# Tuning a nanobody against a bacterial peptidase M15A domain protein

The target is a bacterial peptidase M15A C-terminal domain-containing protein.

Target sequence: MSNMYLSPHFRLSEFTRSATAERLQINNQPDAAHLQNLMQLAQSLEEVRALFNVPLLVSSGYRSAALNQAVGGVATSDHAQGLAADFTVQGQSVQEVCQAIERSGIRFDQLIFEQGVTDWVHLGIGSRMRQQVLSWRRGVGYVPGIRKIETGGV

Starting nanobody, numbered sequentially: QVQLQESGGGLVQPGGSLRLSCAASGLTVTPRYMSWYRQAPGKERELVATTFRSSDFTQYADSVKGRFTISRDNAKNTVSLQMNSLKPEDTAVYYCNLIGYKGGKIYNYWGQGTQVTVSS

Predicted starting complex, target first:
Amino acid sequence: MSNMYLSPHFRLSEFTRSATAERLQINNQPDAAHLQNLMQLAQSLEEVRALFNVPLLVSSGYRSAALNQAVGGVATSDHAQGLAADFTVQGQSVQEVCQAIERSGIRFDQLIFEQGVTDWVHLGIGSRMRQQVLSWRRGVGYVPGIRKIETGGV
Amino acid sequence: QVQLQESGGGLVQPGGSLRLSCAASGLTVTPRYMSWYRQAPGKERELVATTFRSSDFTQYADSVKGRFTISRDNAKNTVSLQMNSLKPEDTAVYYCNLIGYKGGKIYNYWGQGTQVTVSS
């Protein structure tokens, strides 16, 4: 239950905090195996942070099985393993962040430009390490590459 | 065939000290994290201390801060845990752990564990 640093710029609490978990009284603390995944994820986020040299705001990281179900995540989500983070970068558009990560040579499994009520970056480091780059929008689904998905179109 | 061998466990009085050591042999991966975990009877395994790279970055569980010091020797692929001011609550099996990378893959190695008992 330590709020330790997992890396120079990322504390454990940045990956585990959740307003939904607090409202629903769900325990969202990782076990030892998931903590080890979060340590590795933090190193990947350090590489991203170094691209911009400004803070990342992590909005979702580790989701316990109960939390993952409560937020509608699929059972096999990398978030449920501590292998994915959703974040924004202070002062940067989400599309620009995704483009910079794509061009950077940073290793990942998935990079997704997520377009919801607000936008965010999803970075996953699942074991396949596919370098898969996608964009997503509710009501449309996934498309390859980093691009804005039009609203209201057919 | 990577093997982690812990040593230095044993019985010690409260307030005493022990130094745990873990040597990695057969290592074919680049070590990223070297850590100590512990598991007391009836409890979940917990992280005690971790270090990244040449001990430039270290973190400790709150319960051991100021009493335990982790150190790492990359030339010898060893990690040590100096345990001072030991308390009965530190009684546990202590496990060495190494997370490394080779060919873009993550490898996770565990030692067999060494018993530490703090008892008057």
């Amino acid at each position: 239950m330590s709020n330790m640093y997992l890396s120079p710029h990322f504390r454990l609490s940045e990956f585990t905090r959740s307003a939904t978990a607090e409202r629903l009284q769900i325990n969202n603390q990782p076990d030892a195996a998931h903590l080890q995944n979060l340590m590795q994820l933090a190193q990947s986020l350090e590489e991203v942070r170094a691209l911009f040299n400004v803070p990342l705001l992590v909005s979702s990281g580790y989701r316990s099985a109960a939390l993952n179900q409560a937020v509608g995540g699929v059972a096999t989500s990398d978030h449920a393993q501590g292998l994915a983070a959703d974040f924004t970068v202070q002062g940067q558009s989400v599309q620009e962040v995704c483009q910079a990560i794509e061009r950077s040579g940073i290793r990942f499994d998935q990079l997704i430009f997520e377009q919801g009520v607000t936008d965010w970056v999803h970075l996953g480091i699942g074991s396949r390490m596919r370098q898969q780059v996608l964009s997503w929008r509710r009501g449309v689904g996934y498309v390859p590459g980093i691009r804005k998905i039009e609203t209201g179109g057919v | 065939q990577v093997q982690l061998q812990e040593s230095g466990g044993g019985l010690v009085q409260p307030g005493g000290s022990l130094r745990l050591s873990c040597a990695a042999s057969g290592l074919t991966v680049t070590p990223r994290y070297m850590s100590w975990y512990r598991q007391a009877p009836g409890k979940e395994r917990e992280l005690v201390a971790t270090t990244f790279r040449s001990s430039d970055f270290t973190q400790y569980a709150d319960s051991v801060k100021g009493r335990f010091t982790i150190s790492r020797d990359n030339a010898k692929n060893t990690v040590s845990l100096q345990m001072n001011s030991l308390k009965p609550e530190d009684t546990a099996v202590y496990y060495c752990n190494l997370i490394g990378y080779k060919g873009g893959k993550i490898y996770n190695y565990w030692g067999q564990g060494t018993q530490v008992t703090v008892s008057s």

Every structure and outcome here comes from computational prediction, and nothing was measured in a lab.

## 1. Tyr33 to Gly and Ser35 to Asp

Problem: In the nanobody's CDR1, Tyr33 lies against target Met39 and Gln43 and hydrogen-bonds to Gln43 and the Leu6 and Met39 backbones. Ser35 grazes Met39. What happens with Gly33 and Asp35?

Solution: The calculation strongly disfavors this mutant and finds no reliable binding position. Losing the ring, placing a charge beside greasy Met39, or both could be responsible.

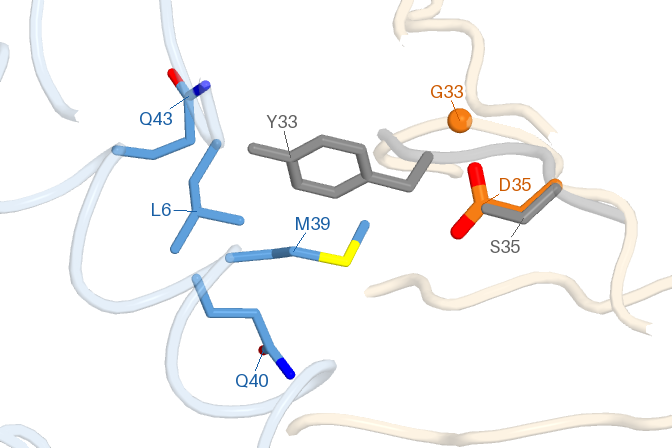
Tyr33 to Gly and Ser35 to Asp overlaid on the earlier pose near target Leu6, Met39, Gln40 and Gln43, with old side chains gray, new ones orange and target residues blue. In every panel, a dashed line is a polar contact in that particular model; the description keeps to bonds found in a majority of the models.

## 2. Arg32 to Lys and Ile99 to Leu

Problem: Arg32 in CDR1 brushes target Gln43, while Ile99 in CDR3 rests on target Gln36. How do Lys32 and Leu99 compare?

Solution: The mutant ranks far higher and becomes the incumbent. Lys32 settles against Gln43, Leu99 reaches both Gln36 and Gln40, and the nanobody's Tyr101 now meets Gln43. Better coverage of this target helix probably helps, though neither substitution can be credited alone.

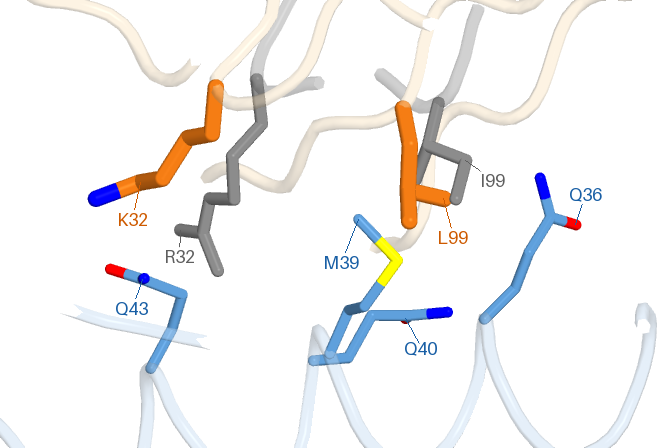
Arg32 to Lys and Ile99 to Leu beside target Gln36, Met39, Gln40 and Gln43.

## 3. Tyr33 to Gly

Problem: Tyr33 still links the target's Leu6 backbone with Met39 and Gln43. What does Gly do here on its own?

Solution: It is predicted to be very harmful, leaving no dependable docking arrangement. Gly has no side chain, so it likely opens a gap between the target's N-terminal loop and helix.

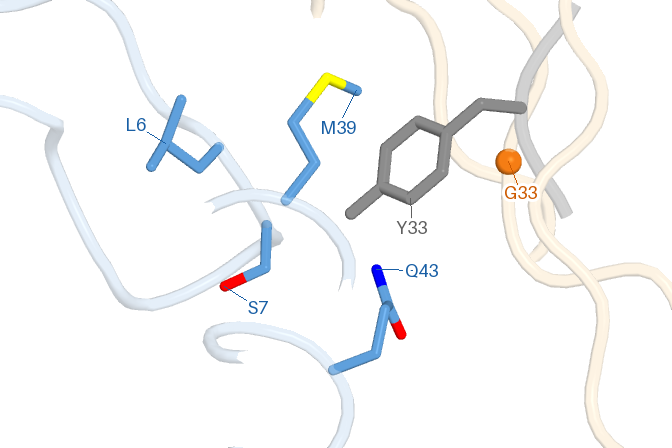
Tyr33 to Gly beside target Leu6, Ser7, Met39 and Gln43.

## 4. Tyr33 to Leu

Problem: Can Leu stand in for the Tyr33 ring against target Met39 and Gln43?

Solution: By the model, this mutant is far less likely to bind, and its placement is uncertain. Leu is hydrophobic, but apparently lacks the reach or flat shape this site suits.

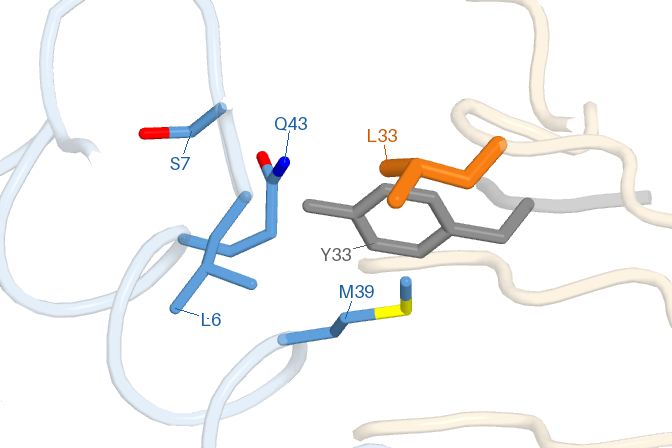
Tyr33 to Leu beside target Leu6, Ser7, Met39 and Gln43.

## 5. Tyr101 to Phe

Problem: Tyr101 in CDR3 leans on target Gln43. What follows if Phe replaces it, removing the hydroxyl?

Solution: The calculation favors Phe101, which joins the incumbent. The ring now touches Gln40 as well as Gln43. The hydroxyl had no apparent hydrogen-bond partner on the target, so removing it may let the ring nestle closer.

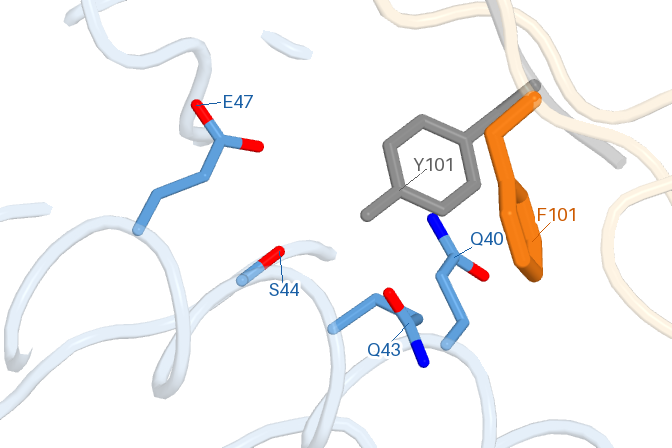
Tyr101 to Phe beside target Gln40, Gln43, Ser44 and Glu47.

## 6. Leu99 to Thr and Ile106 to Ser

Problem: In the incumbent's CDR3, Leu99 contacts target Gln36 and Met39, and Ile106 contacts Gln40. How do Thr99 and Ser106 fare?

Solution: This pair ranks far lower, and the model cannot place it confidently. Both side chains are smaller and more polar, probably stripping hydrophobic cover from the helix. Their separate effects are unknown.

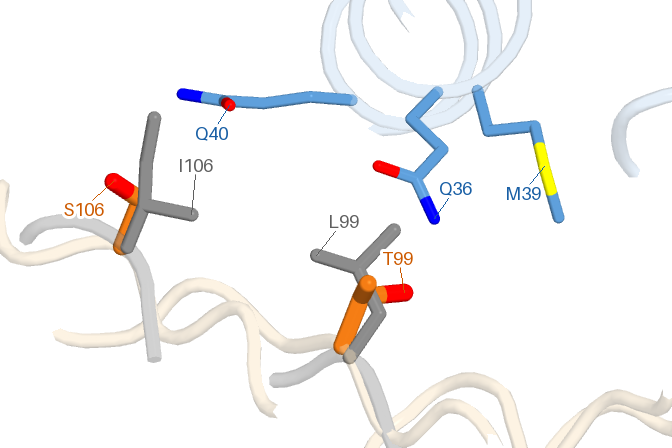
Leu99 to Thr and Ile106 to Ser beside target Gln36, Met39 and Gln40.

## 7. Gln59 to Lys

Problem: Gln59 in CDR2 lies along target Met4 and Tyr5 and hydrogen-bonds to the Tyr5 backbone. What does Lys do there?

Solution: Predicted binding becomes much less likely, with no trustworthy pose. A flexible, charged Lys may be a poor match for a backbone that pairs with a neutral amide.

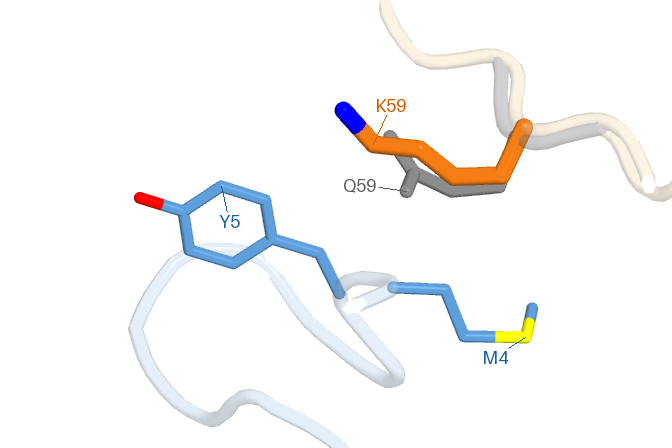
Gln59 to Lys beside target Met4 and Tyr5.

## 8. Gln59 to Lys and Ile106 to Thr

Problem: Gln59 holds the target's Tyr5 backbone, and Ile106 covers target Gln40. What if Lys59 comes with Thr106?

Solution: The combination is heavily disfavored. Thr106 hydrogen-bonds to Gln40, while Lys59 touches Met4 and Tyr5 without the backbone bond. Lys59 was already very costly alone, so Thr106 is hard to judge, beyond offering no rescue.

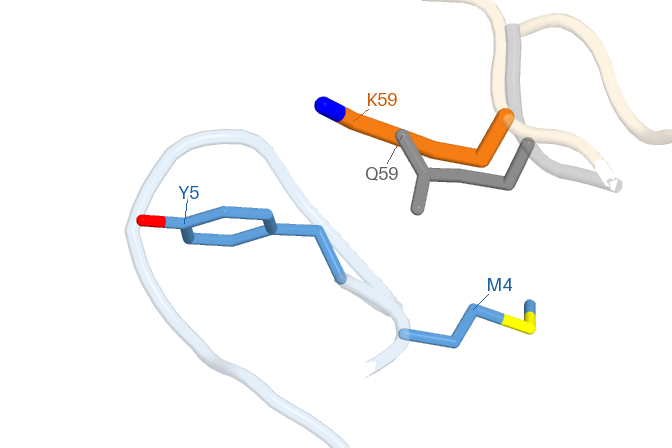
Gln59 to Lys beside target Met4 and Tyr5.

## 9. Gln59 to Met

Problem: Met is uncharged and about the size of Gln. Can it take over from Gln59 alongside target Met4 and Tyr5?

Solution: The mutant falls far below the incumbent, without a convincing bound arrangement. Taken with Lys59, this suggests that the amide's backbone hydrogen bond matters more than simply filling the space.

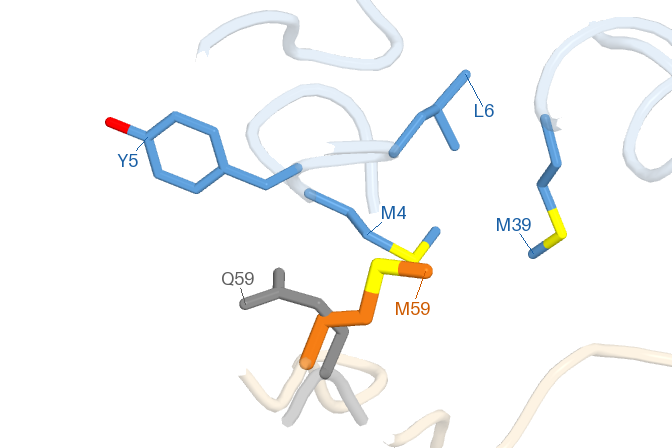
Gln59 to Met beside target Met4, Tyr5, Leu6 and Met39.

## 10. Leu99 to Tyr

Problem: Leu99 sits against target Gln36 and Met39. How does the larger Tyr perform?

Solution: The model judges it very harmful. Tyr99 touches Gln36 and hydrogen-bonds to its backbone, and nanobody Phe57 gains target Pro8. However, the Met39 contact disappears, as does the hydrogen bond from framework Tyr37 to Gln36. The bulky ring probably disrupts a snug site.

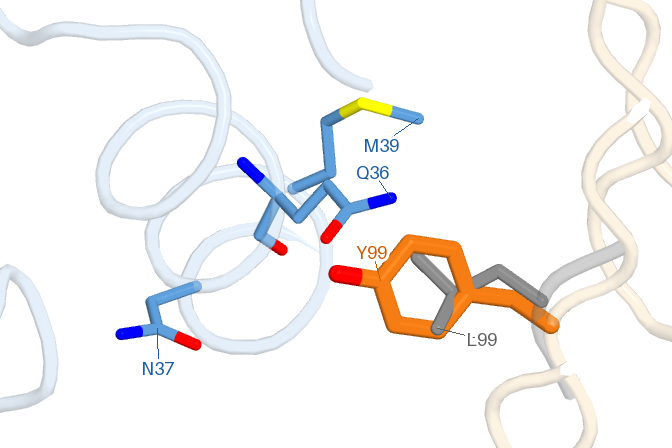
Leu99 to Tyr beside target Gln36, Asn37 and Met39.

## 11. Tyr33 to Phe and Phe52 to Glu

Problem: Tyr33 now touches target Met39 and hydrogen-bonds to Gln43 and the Leu6 backbone. Phe52 in CDR2 lies against target Leu6 and Ser7. What do Phe33 and Glu52 bring?

Solution: Together they rank much lower. Phe33 keeps only Met39, and Glu52 finds no lasting partner. Either the missing hydroxyl or the exchange of a ring for a charge could explain the drop.

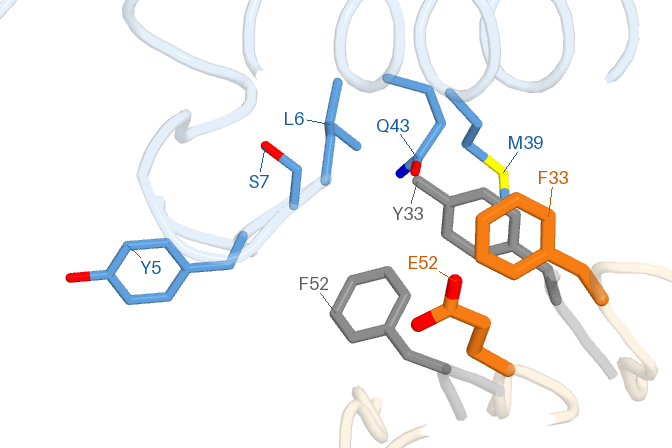
Tyr33 to Phe and Phe52 to Glu beside target Tyr5, Leu6, Ser7, Met39 and Gln43.

## 12. Tyr33 to Phe and Asn108 to Ser

Problem: Tyr33 hydrogen-bonds to target Leu6 and Gln43, and Asn108 in CDR3 to target Gln36. What happens when Phe33 is paired with Ser108?

Solution: The pair is predicted to be harmless but no real gain, so the incumbent stays. Phe33 touches Met39 and Gln43, and Ser108 keeps a bond to Gln36. Elsewhere, nanobody Lys32 leaves Gln43, while Phe57, Asp62 and Ile106 gain contacts with target Pro8, Ser2 and Asn37, respectively. The ring at 33 seems to matter more than its hydroxyl, making Glu52 the likelier problem in the previous mutant.

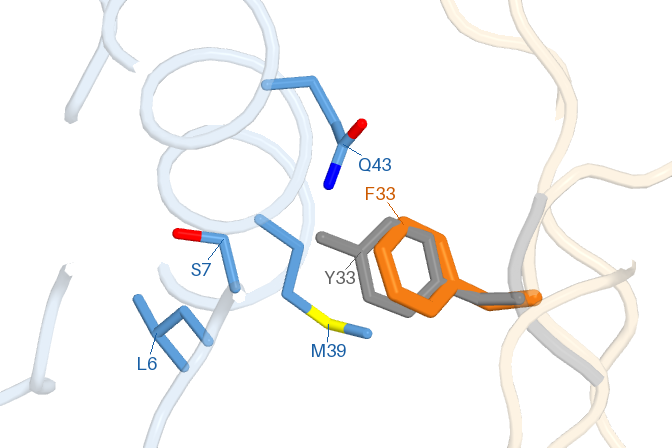
Tyr33 to Phe beside target Leu6, Ser7, Met39 and Gln43.

## 13. Phe57 to Tyr

Problem: Phe57 in CDR2 rests against target Tyr5. What does adding a hydroxyl to make Tyr57 do?

Solution: The calculation disfavors it. Tyr57 loses Tyr5 and only skims Pro8, although nanobody Tyr33 gains some packing with Leu6. The polar tip may shift the ring off the target's loop.

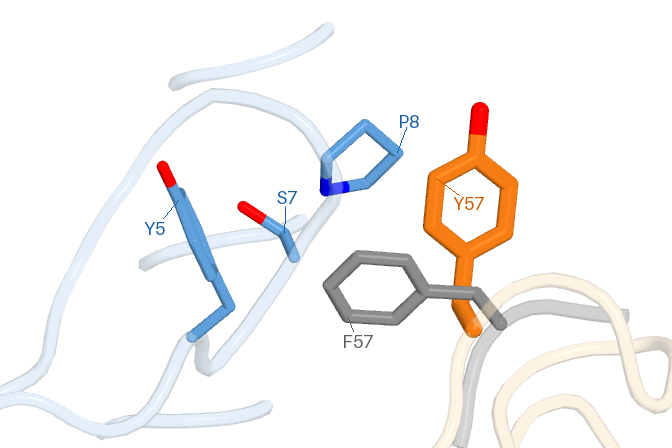
Phe57 to Tyr beside target Tyr5, Ser7 and Pro8.

## 14. Phe101 to Leu

Problem: Phe101 spans target Gln40 and Gln43. How does Leu compare?

Solution: By the model, the mutant is less likely to bind. Leu101 keeps Gln40 but loses Gln43, suggesting that it takes a broad ring to cover both.

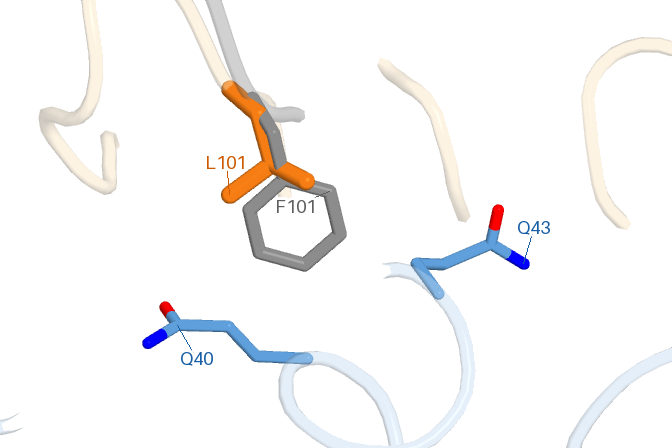
Phe101 to Leu beside target Gln40 and Gln43.

## 15. Lys32 to Tyr

Problem: Lys32 lies against target Gln43. What is the effect of Tyr in its place?

Solution: Tyr32 is predicted to be helpful, and this mutant becomes the incumbent. It makes no persistent target contact, though nanobody Phe57 picks up target Pro8. The contacts do not readily explain the gain.

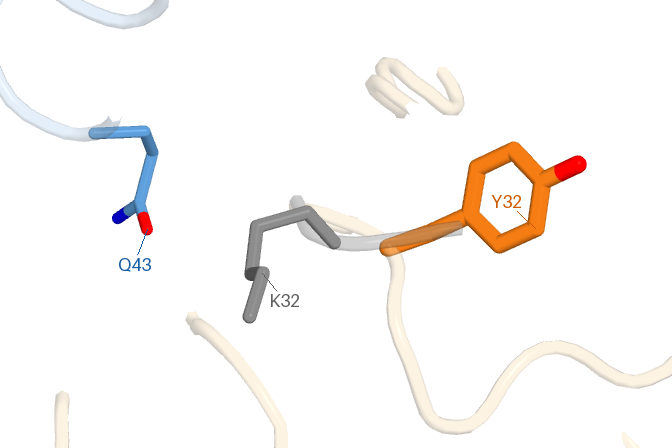
Lys32 to Tyr beside target Gln43.

## What this target wants

The best design carries Arg32 to Tyr, Ile99 to Leu and Tyr101 to Phe. It ranks far above the start, with a confidently predicted interface.

Final sequence: QVQLQESGGGLVQPGGSLRLSCAASGLTVTPYYMSWYRQAPGKERELVATTFRSSDFTQYADSVKGRFTISRDNAKNTVSLQMNSLKPEDTAVYYCNLLGFKGGKIYNYWGQGTQVTVSS

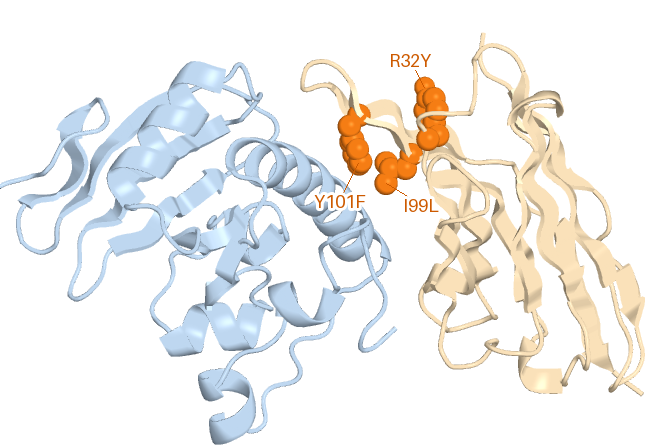
The final complex, with the target pale blue, the nanobody pale orange and side chains that differ from the start as orange spheres.

Along the target helix bearing Gln36, Met39, Gln40 and Gln43, the predictions favor well-fitted hydrophobic side chains on the nanobody: an aromatic ring at 33, Leu at 99 and Phe at 101, with Ile106 alongside. Nanobody Tyr37, Asn97 and Asn108 hydrogen-bond to Gln36, and Ser108 appears tolerable, at least with Phe33. Tyr is favored over Lys at 32 without a steady contact.

At the target's N-terminal loop, the predictions favor nanobody Gln59 for its bond to the Tyr5 backbone, Phe at 57 and probably Phe at 52. They argue against Gly or Leu at 33, Lys or Met at 59, Tyr at 57 or 99, and making both 99 and 106 small and polar. A new hydrogen bond appears to be a poor trade when it costs existing packing.